# Design review: a minibinder for the MTTase N-terminal domain

The target was the MTTase N-terminal domain of tRNA-2-methylthio-N(6)-dimethylallyladenosine synthase from Brucella suis.

Target sequence: RKVFVKTYGCQMNVYDSQRMADSLAAEGYVATDTPDDADLVLLNTCHIREKASEKLYSALGRLRKMKDARAADGKELTIGVAGCVAQAEGQEILRRAPNVDLVIGPQTYHRLPNALARVRG

Starting binder sequence: GGGEEEELLEEEEAMEKEFQKSMKGLLKKLLEMKAQGRSKKSMRFFRRKVKDMFESMIDDVDPRSPDFKKDLKRRAKEFLEMLEEIIN

Modelled complex:
């Protein structure tokens, strides 16, 4: 299983992305450089202003098209939103972007494997 | 005049400060990862996330500061090359 992490913002998000990748590696995930061959895509963002929100939803729109195309081939793509935006706006993200399968904040990254197991299973 | 130009310069100075702080912290973290015996694969993942962060920061540079943006791009590239050398 492969994971693609896109990291936005500041140096703290770099550390968080490494922490998430480490946690997922323990579950058998391997990092990939592209969403094209990923089974899991994580968008790690920490911007709450309107411009940053529009960038997030634009990226989610592109991922929706990719997820729909894979579903037509009987393949799955799990999409997650992480970071400060996820903690602050998680319910709104889920309402606006139904293709998002999970939202996970910085304080709960240790539960990422459990959250993924629930989505998959 | 002076108000608009002063705001742009202040923004550049703030971004410069953040850029330098980021390079120091990220270099320290990579050296810690190497000292801990982290795999090259793990350190290359870290480097790619550093690249993501620089791209995000550079994308936020005000269009009225094209020389500053070019300077940050060059320095980010040089920093990423240094990280790659440390990893290998």
């Amino acid at each position: 299983r492969k994971v693609f992490v896109k990291t936005y913002g500041c140096q703290m998000n770099v550390y968080d992305s490494q922490r998430m990748a480490d946690s997922l590696a323990a579950e058998g995930y391997v990092a990939t450089d592209t969403p094209d061959d990923a089974d899991l895509v994580l968008l790690n963002t920490c911007h709450i202003r309107e411009k940053a929100s529009e960038k997030l939803y634009s990226a989610l729109g592109r991922l929706r098209k990719m997820k729909d195309a894979r579903a037509a081939d009987g393949k799955e793509l799990t999409i997650g939103v992480a970071g400060c935006v996820a903690q602050a706006e998680g319910q709104e993200i889920l309402r606006r972007a139904p293709n998002v399968d999970l939202v996970i904040g910085p304080q709960t990254y240790h539960r990422l494997p459990n959250a993924l197991a629930r989505v998959r299973g | 005049g002076g108000g608009e130009e002063e705001e742009l310069l202040e923004e550049e100075e703030a971004m410069e400060k953040e850029f330098q702080k980021s390079m120091k912290g990220l270099l320290k973290k990579l050296l810690e990862m190497k000292a801990q015996g982290r795999s090259k694969k793990s350190m290359r993942f870290f480097r790619r996330k550093v690249k993501d962060m620089f791209e995000s920061m550079i994308d936020d540079v005000d269009p009225r500061s094209p020389d500053f943006k070019k300077d940050l791009k060059r320095r980010a590239k040089e920093f990423l090359e240094m990280l790659e050398e440390i990893i290998n």

All structures and binding effects described here were computed, and would need experiments to confirm them.

## Asp52Gln

Asp52, in the binder's second helix, lay against target Thr7 and hydrogen-bonded to its backbone. The prediction for Asp52Gln was unfavorable. Glutamine kept the bond but leaned toward target Lys6, while binder Met33 and Phe45 lost packing. The longer side chain may have disturbed the fit nearby.

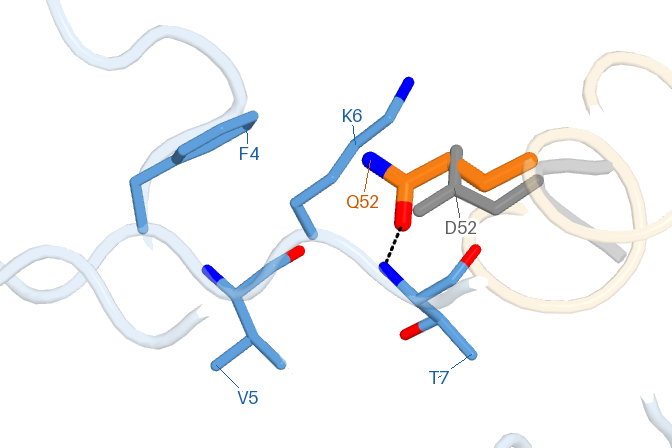
Asp52Gln, with the old side chain gray, the new one orange and target Phe4 through Thr7 blue. Only one of the repeated predictions is pictured each time, with dashes for its possible hydrogen bonds; the text goes by what most predictions agree on, which may be fewer bonds.

## Ser22Glu

Ser22, in the binder's first helix, only grazed target Gln11. When glutamate was tried, modelled binding dropped sharply. The candidate could not be placed reliably on the target, so any clash or charge penalty remained conjecture.

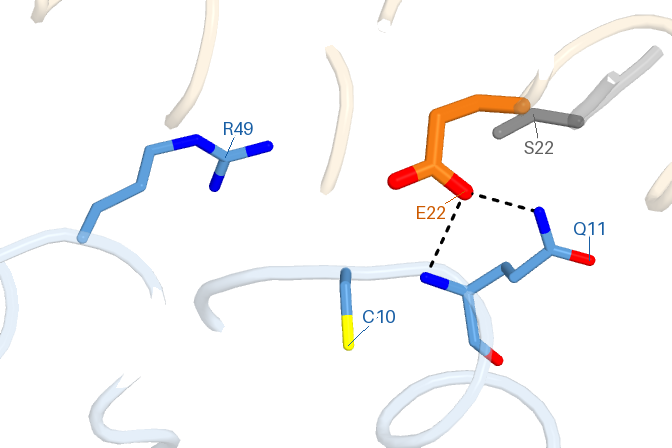
Ser22Glu with target Cys10, Gln11 and Arg49.

## Ser22Asn

The same serine beside target Gln11 became asparagine. This swap was expected to make the binder weaker than the baseline. Asparagine packed against Gln11 and hydrogen-bonded to it, but binder Gly25 and Leu26 lost their hold on target Tyr15. Making room for it probably displaced the first helix.

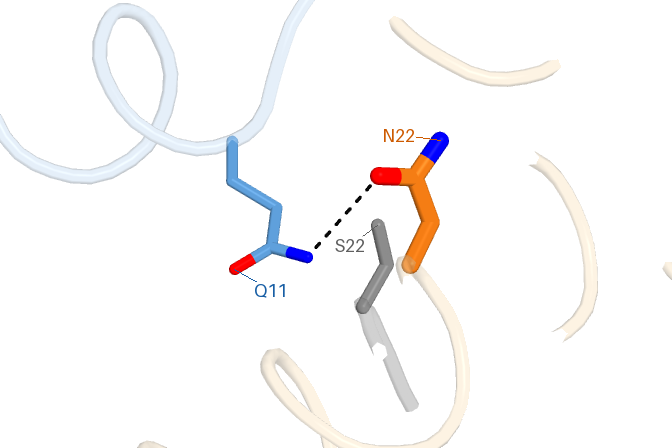
Ser22Asn beside target Gln11.

## Glu18Met and Ser22Tyr

This candidate changed first-helix Glu18 and Ser22, which lightly touched target Cys10 and Gln11, respectively. Of the two designs, the baseline was by far the better predicted binder. No dependable pose emerged. Neither swap was isolated, although every larger residue tried at position 22 accompanied a loss, suggesting limited room.

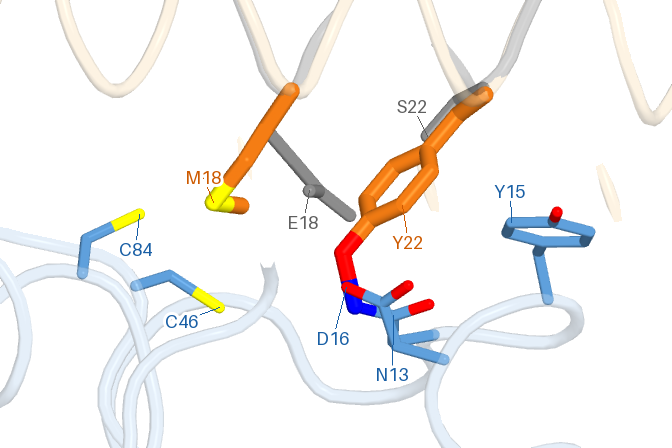
Glu18Met and Ser22Tyr, with the old binder laid onto the new pose, near target Asn13, Tyr15, Asp16, Cys46 and Cys84.

## Lys29Tyr

Lys29, in the binder's first helix, rested on target Tyr15. With tyrosine introduced, the computed verdict was improvement, and this candidate became the baseline. Tyr29 kept that contact, and binder Phe46 gained packing against target Gln18. An aromatic ring probably offered Tyr15 a broader, firmer surface than flexible lysine had.

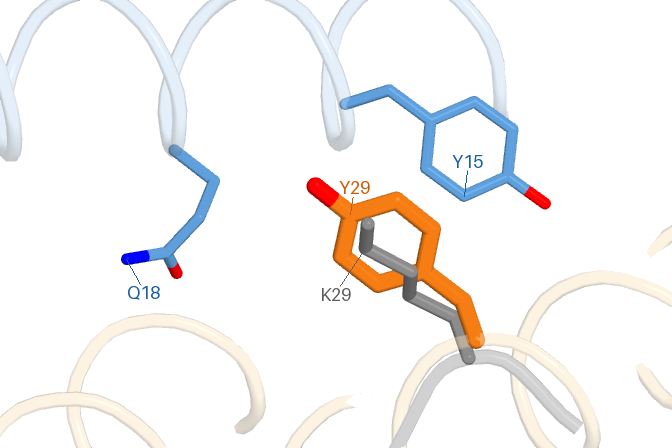
Lys29Tyr with target Tyr15 and Gln18.

## Asp59Tyr

Asp59, in the binder's second helix, formed a salt bridge with target Lys55. Asp59Tyr had essentially no predicted effect and was not kept. The ring lay against Lys55, perhaps compensating for the lost charge pairing there and between binder Asp60 and target Arg49.

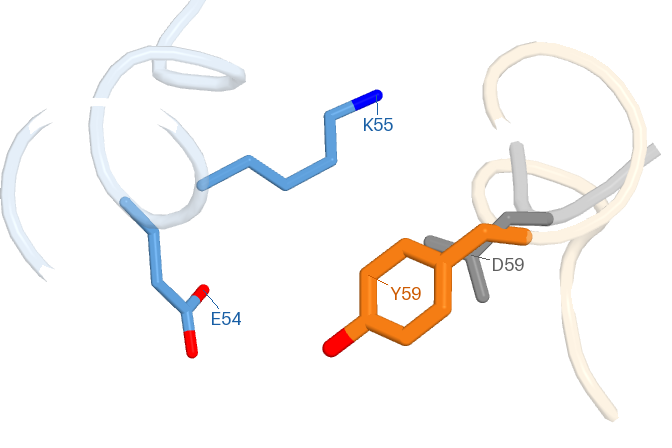
Asp59Tyr with target Glu54 and Lys55.

## Asp52His and Glu55Tyr

Both swaps lay in the second helix, where Asp52 bonded to the backbone of target Thr7 and Glu55 brushed target Lys6. When the pair was tried, modelled binding fell steeply. His52 packed against target Phe4, Lys6 and Thr7 without the backbone bond, and Tyr55 found no lasting contact. Losing that bond or the negative charges may have mattered, but the swaps were not separated.

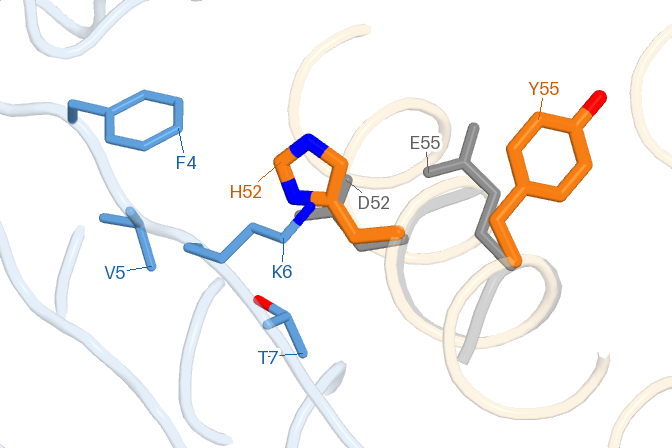
Asp52His and Glu55Tyr with target Phe4 through Thr7.

## Met23Lys

Met23, in the binder's first helix, had no consistent contact with the target. Lysine was expected to leave binding about as strong as the baseline's, so methionine stayed. Lys23 found no partner either, which probably explained the tolerance despite some shifted contacts elsewhere.

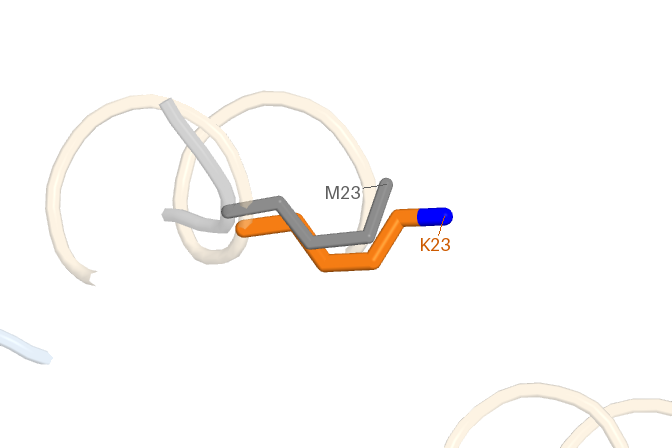
Met23Lys, with no target residue close enough to draw.

## Ser56Asp

Ser56, in the binder's second helix, hydrogen-bonded to the backbone of target Gly9. Between the baseline and the aspartate candidate, the better predicted binder was the candidate, which was carried forward. Asp56 preserved the bond, packed against target Tyr8 and Arg49, and formed salt bridges with target Arg49 and Lys55. Although binder Asp60 lost its bridge to Arg49, a short acid seemed well suited to this basic patch, adding charge pairing while still doing serine's job.

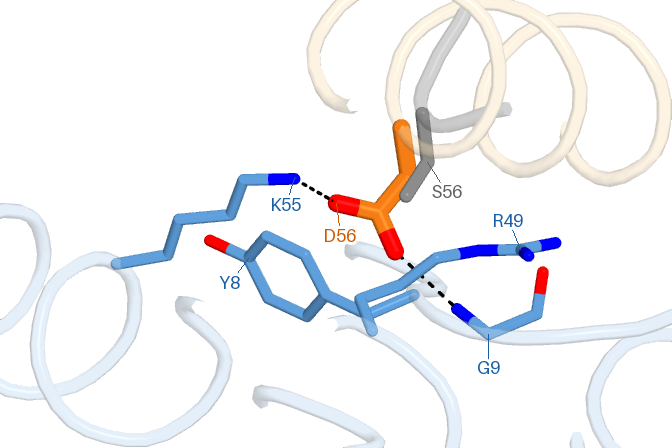
Ser56Asp with target Tyr8, Gly9, Arg49 and Lys55.

## Gln20Glu and Lys49Gln

First-helix Gln20 had no stable target contact. Second-helix Lys49 lay against target Val5, Thr7 and Ser17 and bonded to the Val5 backbone. With both swaps introduced, the computed verdict was improvement, and both entered the baseline.

Gln49 hydrogen-bonded to target Thr7 and packed against Val5, Val14 and Ser17, while Glu20 remained without a partner. A neutral amide may have suited this partly nonpolar site better than a charge, but neither swap was tested alone.

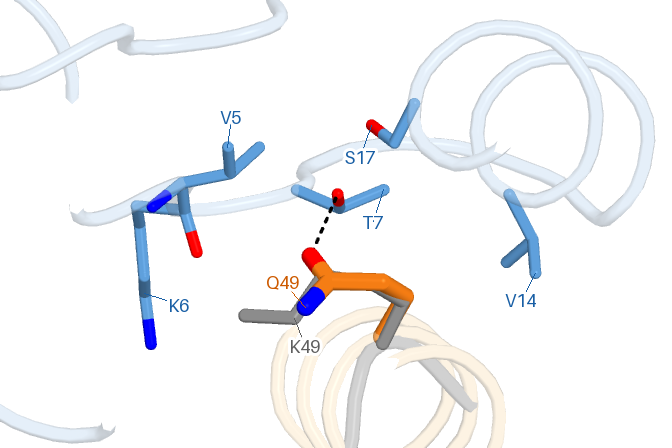
Lys49Gln with target Val5, Lys6, Thr7, Val14 and Ser17.

## Arg38Leu

Arg38, in a binder loop, formed a salt bridge with target Asp22. The prediction for Arg38Leu was neutral, and arginine stayed. Leucine made no sustained contact, suggesting that the bridge contributed little, as is common for charge pairs exposed to water.

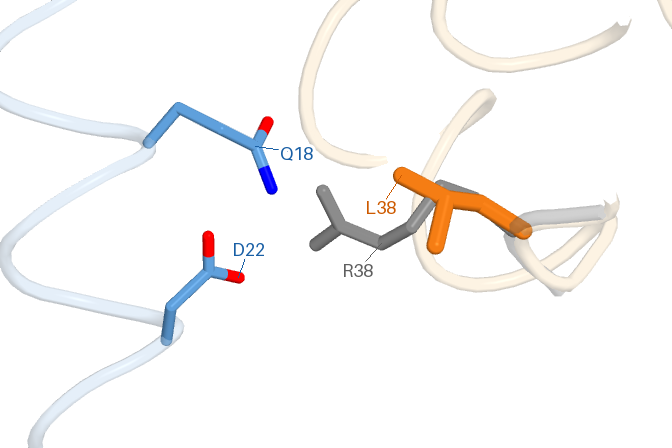
Arg38Leu with target Gln18 and Asp22.

## Met57Asp

Met57, in the binder's second helix, leaned on target Arg49. When aspartate was tried, modelled binding dropped. Asp57 merely grazed target Gly9, and Arg49 traded its salt bridge with binder Glu18 for one with Asp60. Methionine's packing was probably worth more here than another acid next to binder Asp56.

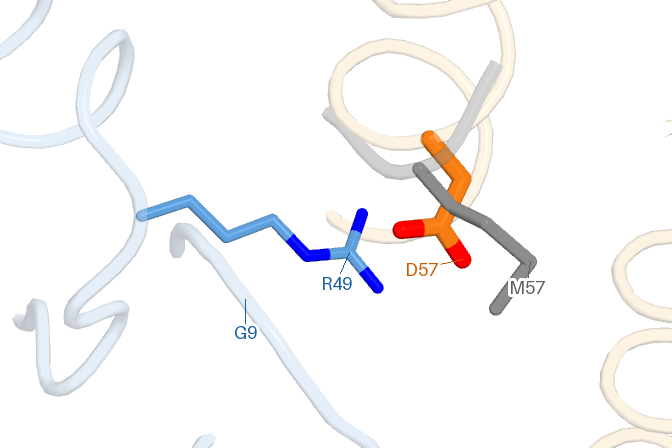
Met57Asp with target Gly9 and Arg49.

## Leu26Ser

Leu26, in the binder's first helix, nestled against target Gln11, Val14 and Tyr15. Serine was expected to make binding slightly weaker than the baseline's. It gave up that packing but hydrogen-bonded to Gln11, which, with new contacts elsewhere, may have softened the loss of nonpolar surface.

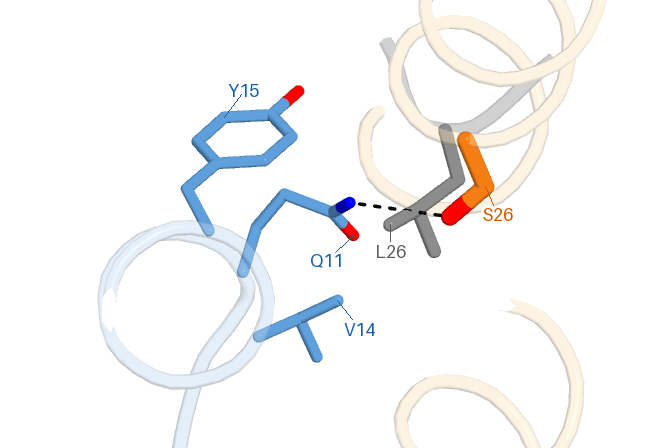
Leu26Ser with target Gln11, Val14 and Tyr15.

## Ser42Lys and Asp52Gln

In the second helix, Ser42 hydrogen-bonded to target Gln18, while Asp52 held target Thr7 and by now also formed a salt bridge with target Lys6. Neither the candidate nor the baseline was predicted to bind better, so the baseline stood.

Lys42 paired with target Asp22, and Gln52 bonded to the backbones of target Val5 and Thr7 but lost the bridge. Asp52Gln alone had been unfavorable, so Lys42 may have compensated, although the baseline had also changed since then.

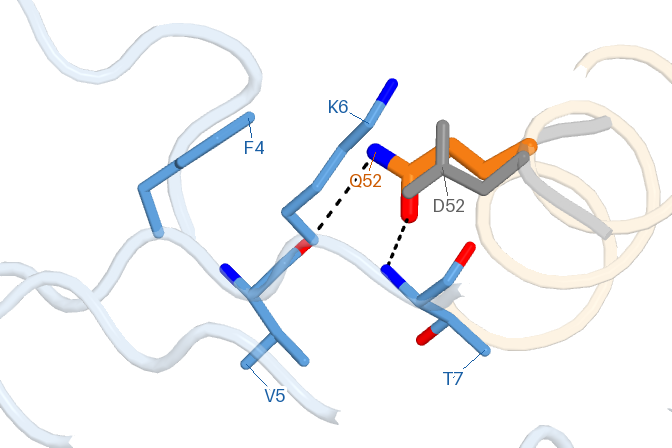
Asp52Gln in the paired candidate, with target Phe4 through Thr7.

## Met53Val

Met53, in the binder's second helix, sat against target Cys10, Gln11 and Val14. With valine introduced, the computed verdict was no appreciable change, and methionine stayed. Valine contacted target Thr7, Gly9, Cys10 and Val14, apparently an equivalent fit.

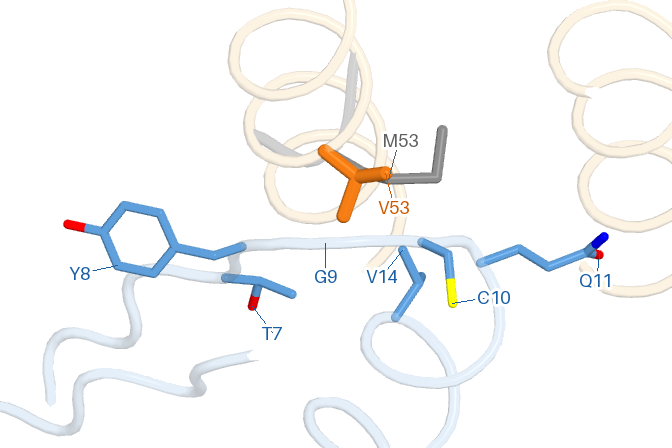
Met53Val with target Thr7 through Gln11 and Val14.

## Met53Ile

Isoleucine next replaced the same methionine against target Cys10, Gln11 and Val14. The prediction was strongly unfavorable. Ile53 met target Thr7, Tyr8, Gly9 and Val14, while binder Glu18, Gly25 and Leu26 lost contacts. Valine also branches near the backbone, so branching alone could not explain this. Branching combined with extra bulk may have pushed the first helix out of place.

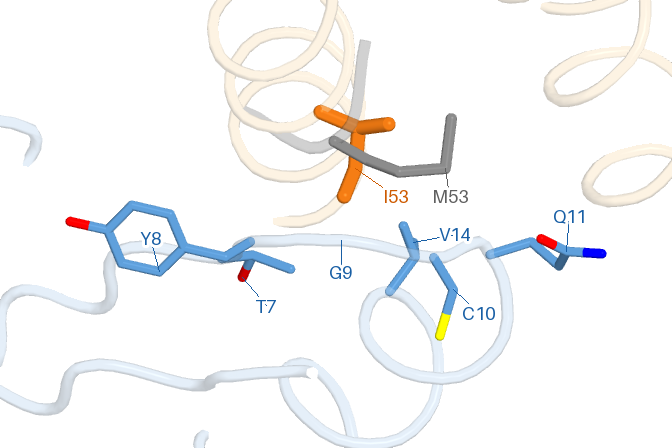
Met53Ile with target Thr7 through Gln11 and Val14.

## Ser42Asn

Binder Ser42, hydrogen-bonded to target Gln18, became asparagine. Modelled binding held steady, and the swap was not kept. Asn42 bonded to both Gln18 and target Asp22, a gain perhaps offset by lost packing between binder Phe45 and target Ser17.

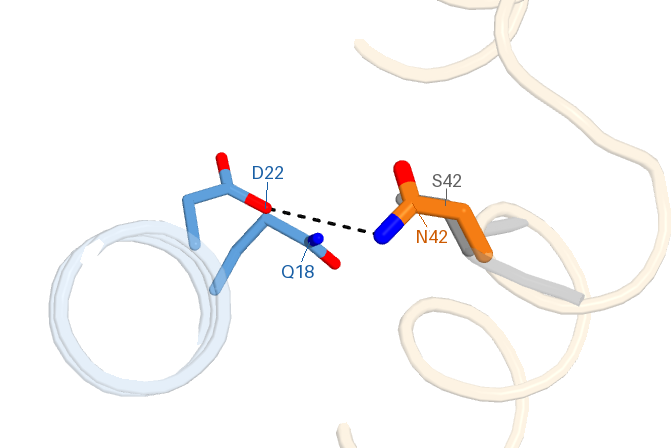
Ser42Asn with target Gln18 and Asp22.

## The final design: Gln20Glu, Lys29Tyr, Lys49Gln and Ser56Asp

The best design carried these four swaps. It was predicted to bind far better than the starting design, with a confidently modelled interface.

Final binder sequence: GGGEEEELLEEEEAMEKEFEKSMKGLLKYLLEMKAQGRSKKSMRFFRRQVKDMFEDMIDDVDPRSPDFKKDLKRRAKEFLEMLEEIIN

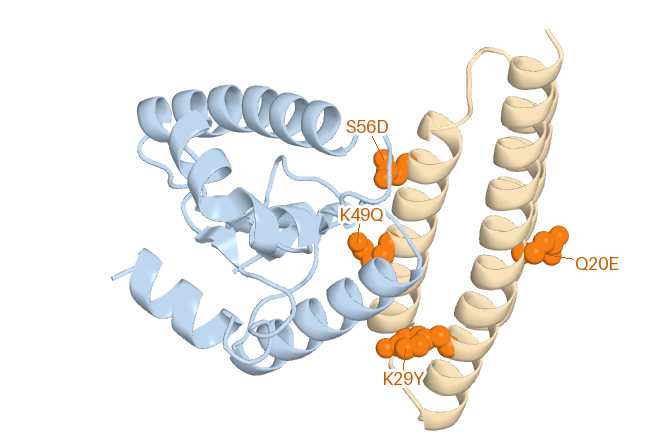
The final complex, with the target pale blue, the binder pale orange and the side chains changed from the start as orange spheres.

## What the predictions favored

The predictions favored nonpolar and aromatic packing along the target helix bearing Val14, Tyr15 and Gln18. Binder Leu26, Tyr29 and Met53 supplied it, together with Phe45 and Phe46, which were never varied. Along the target strand around Thr7, they favored hydrogen-bonding side chains: Asp52, and Gln49 as tested together with Glu20. Near target Arg49 and Lys55, they favored a short acid at binder position 56 beside a nonpolar residue at 57.

Binder positions 23, 38, 42 and 59 tolerated the swaps tried, without predicted gain. The changes to avoid were a larger residue at 22, aspartate at 57, isoleucine at 53 (where valine was tolerated) and, more mildly, serine at 26. Replacing Asp52 never improved a candidate.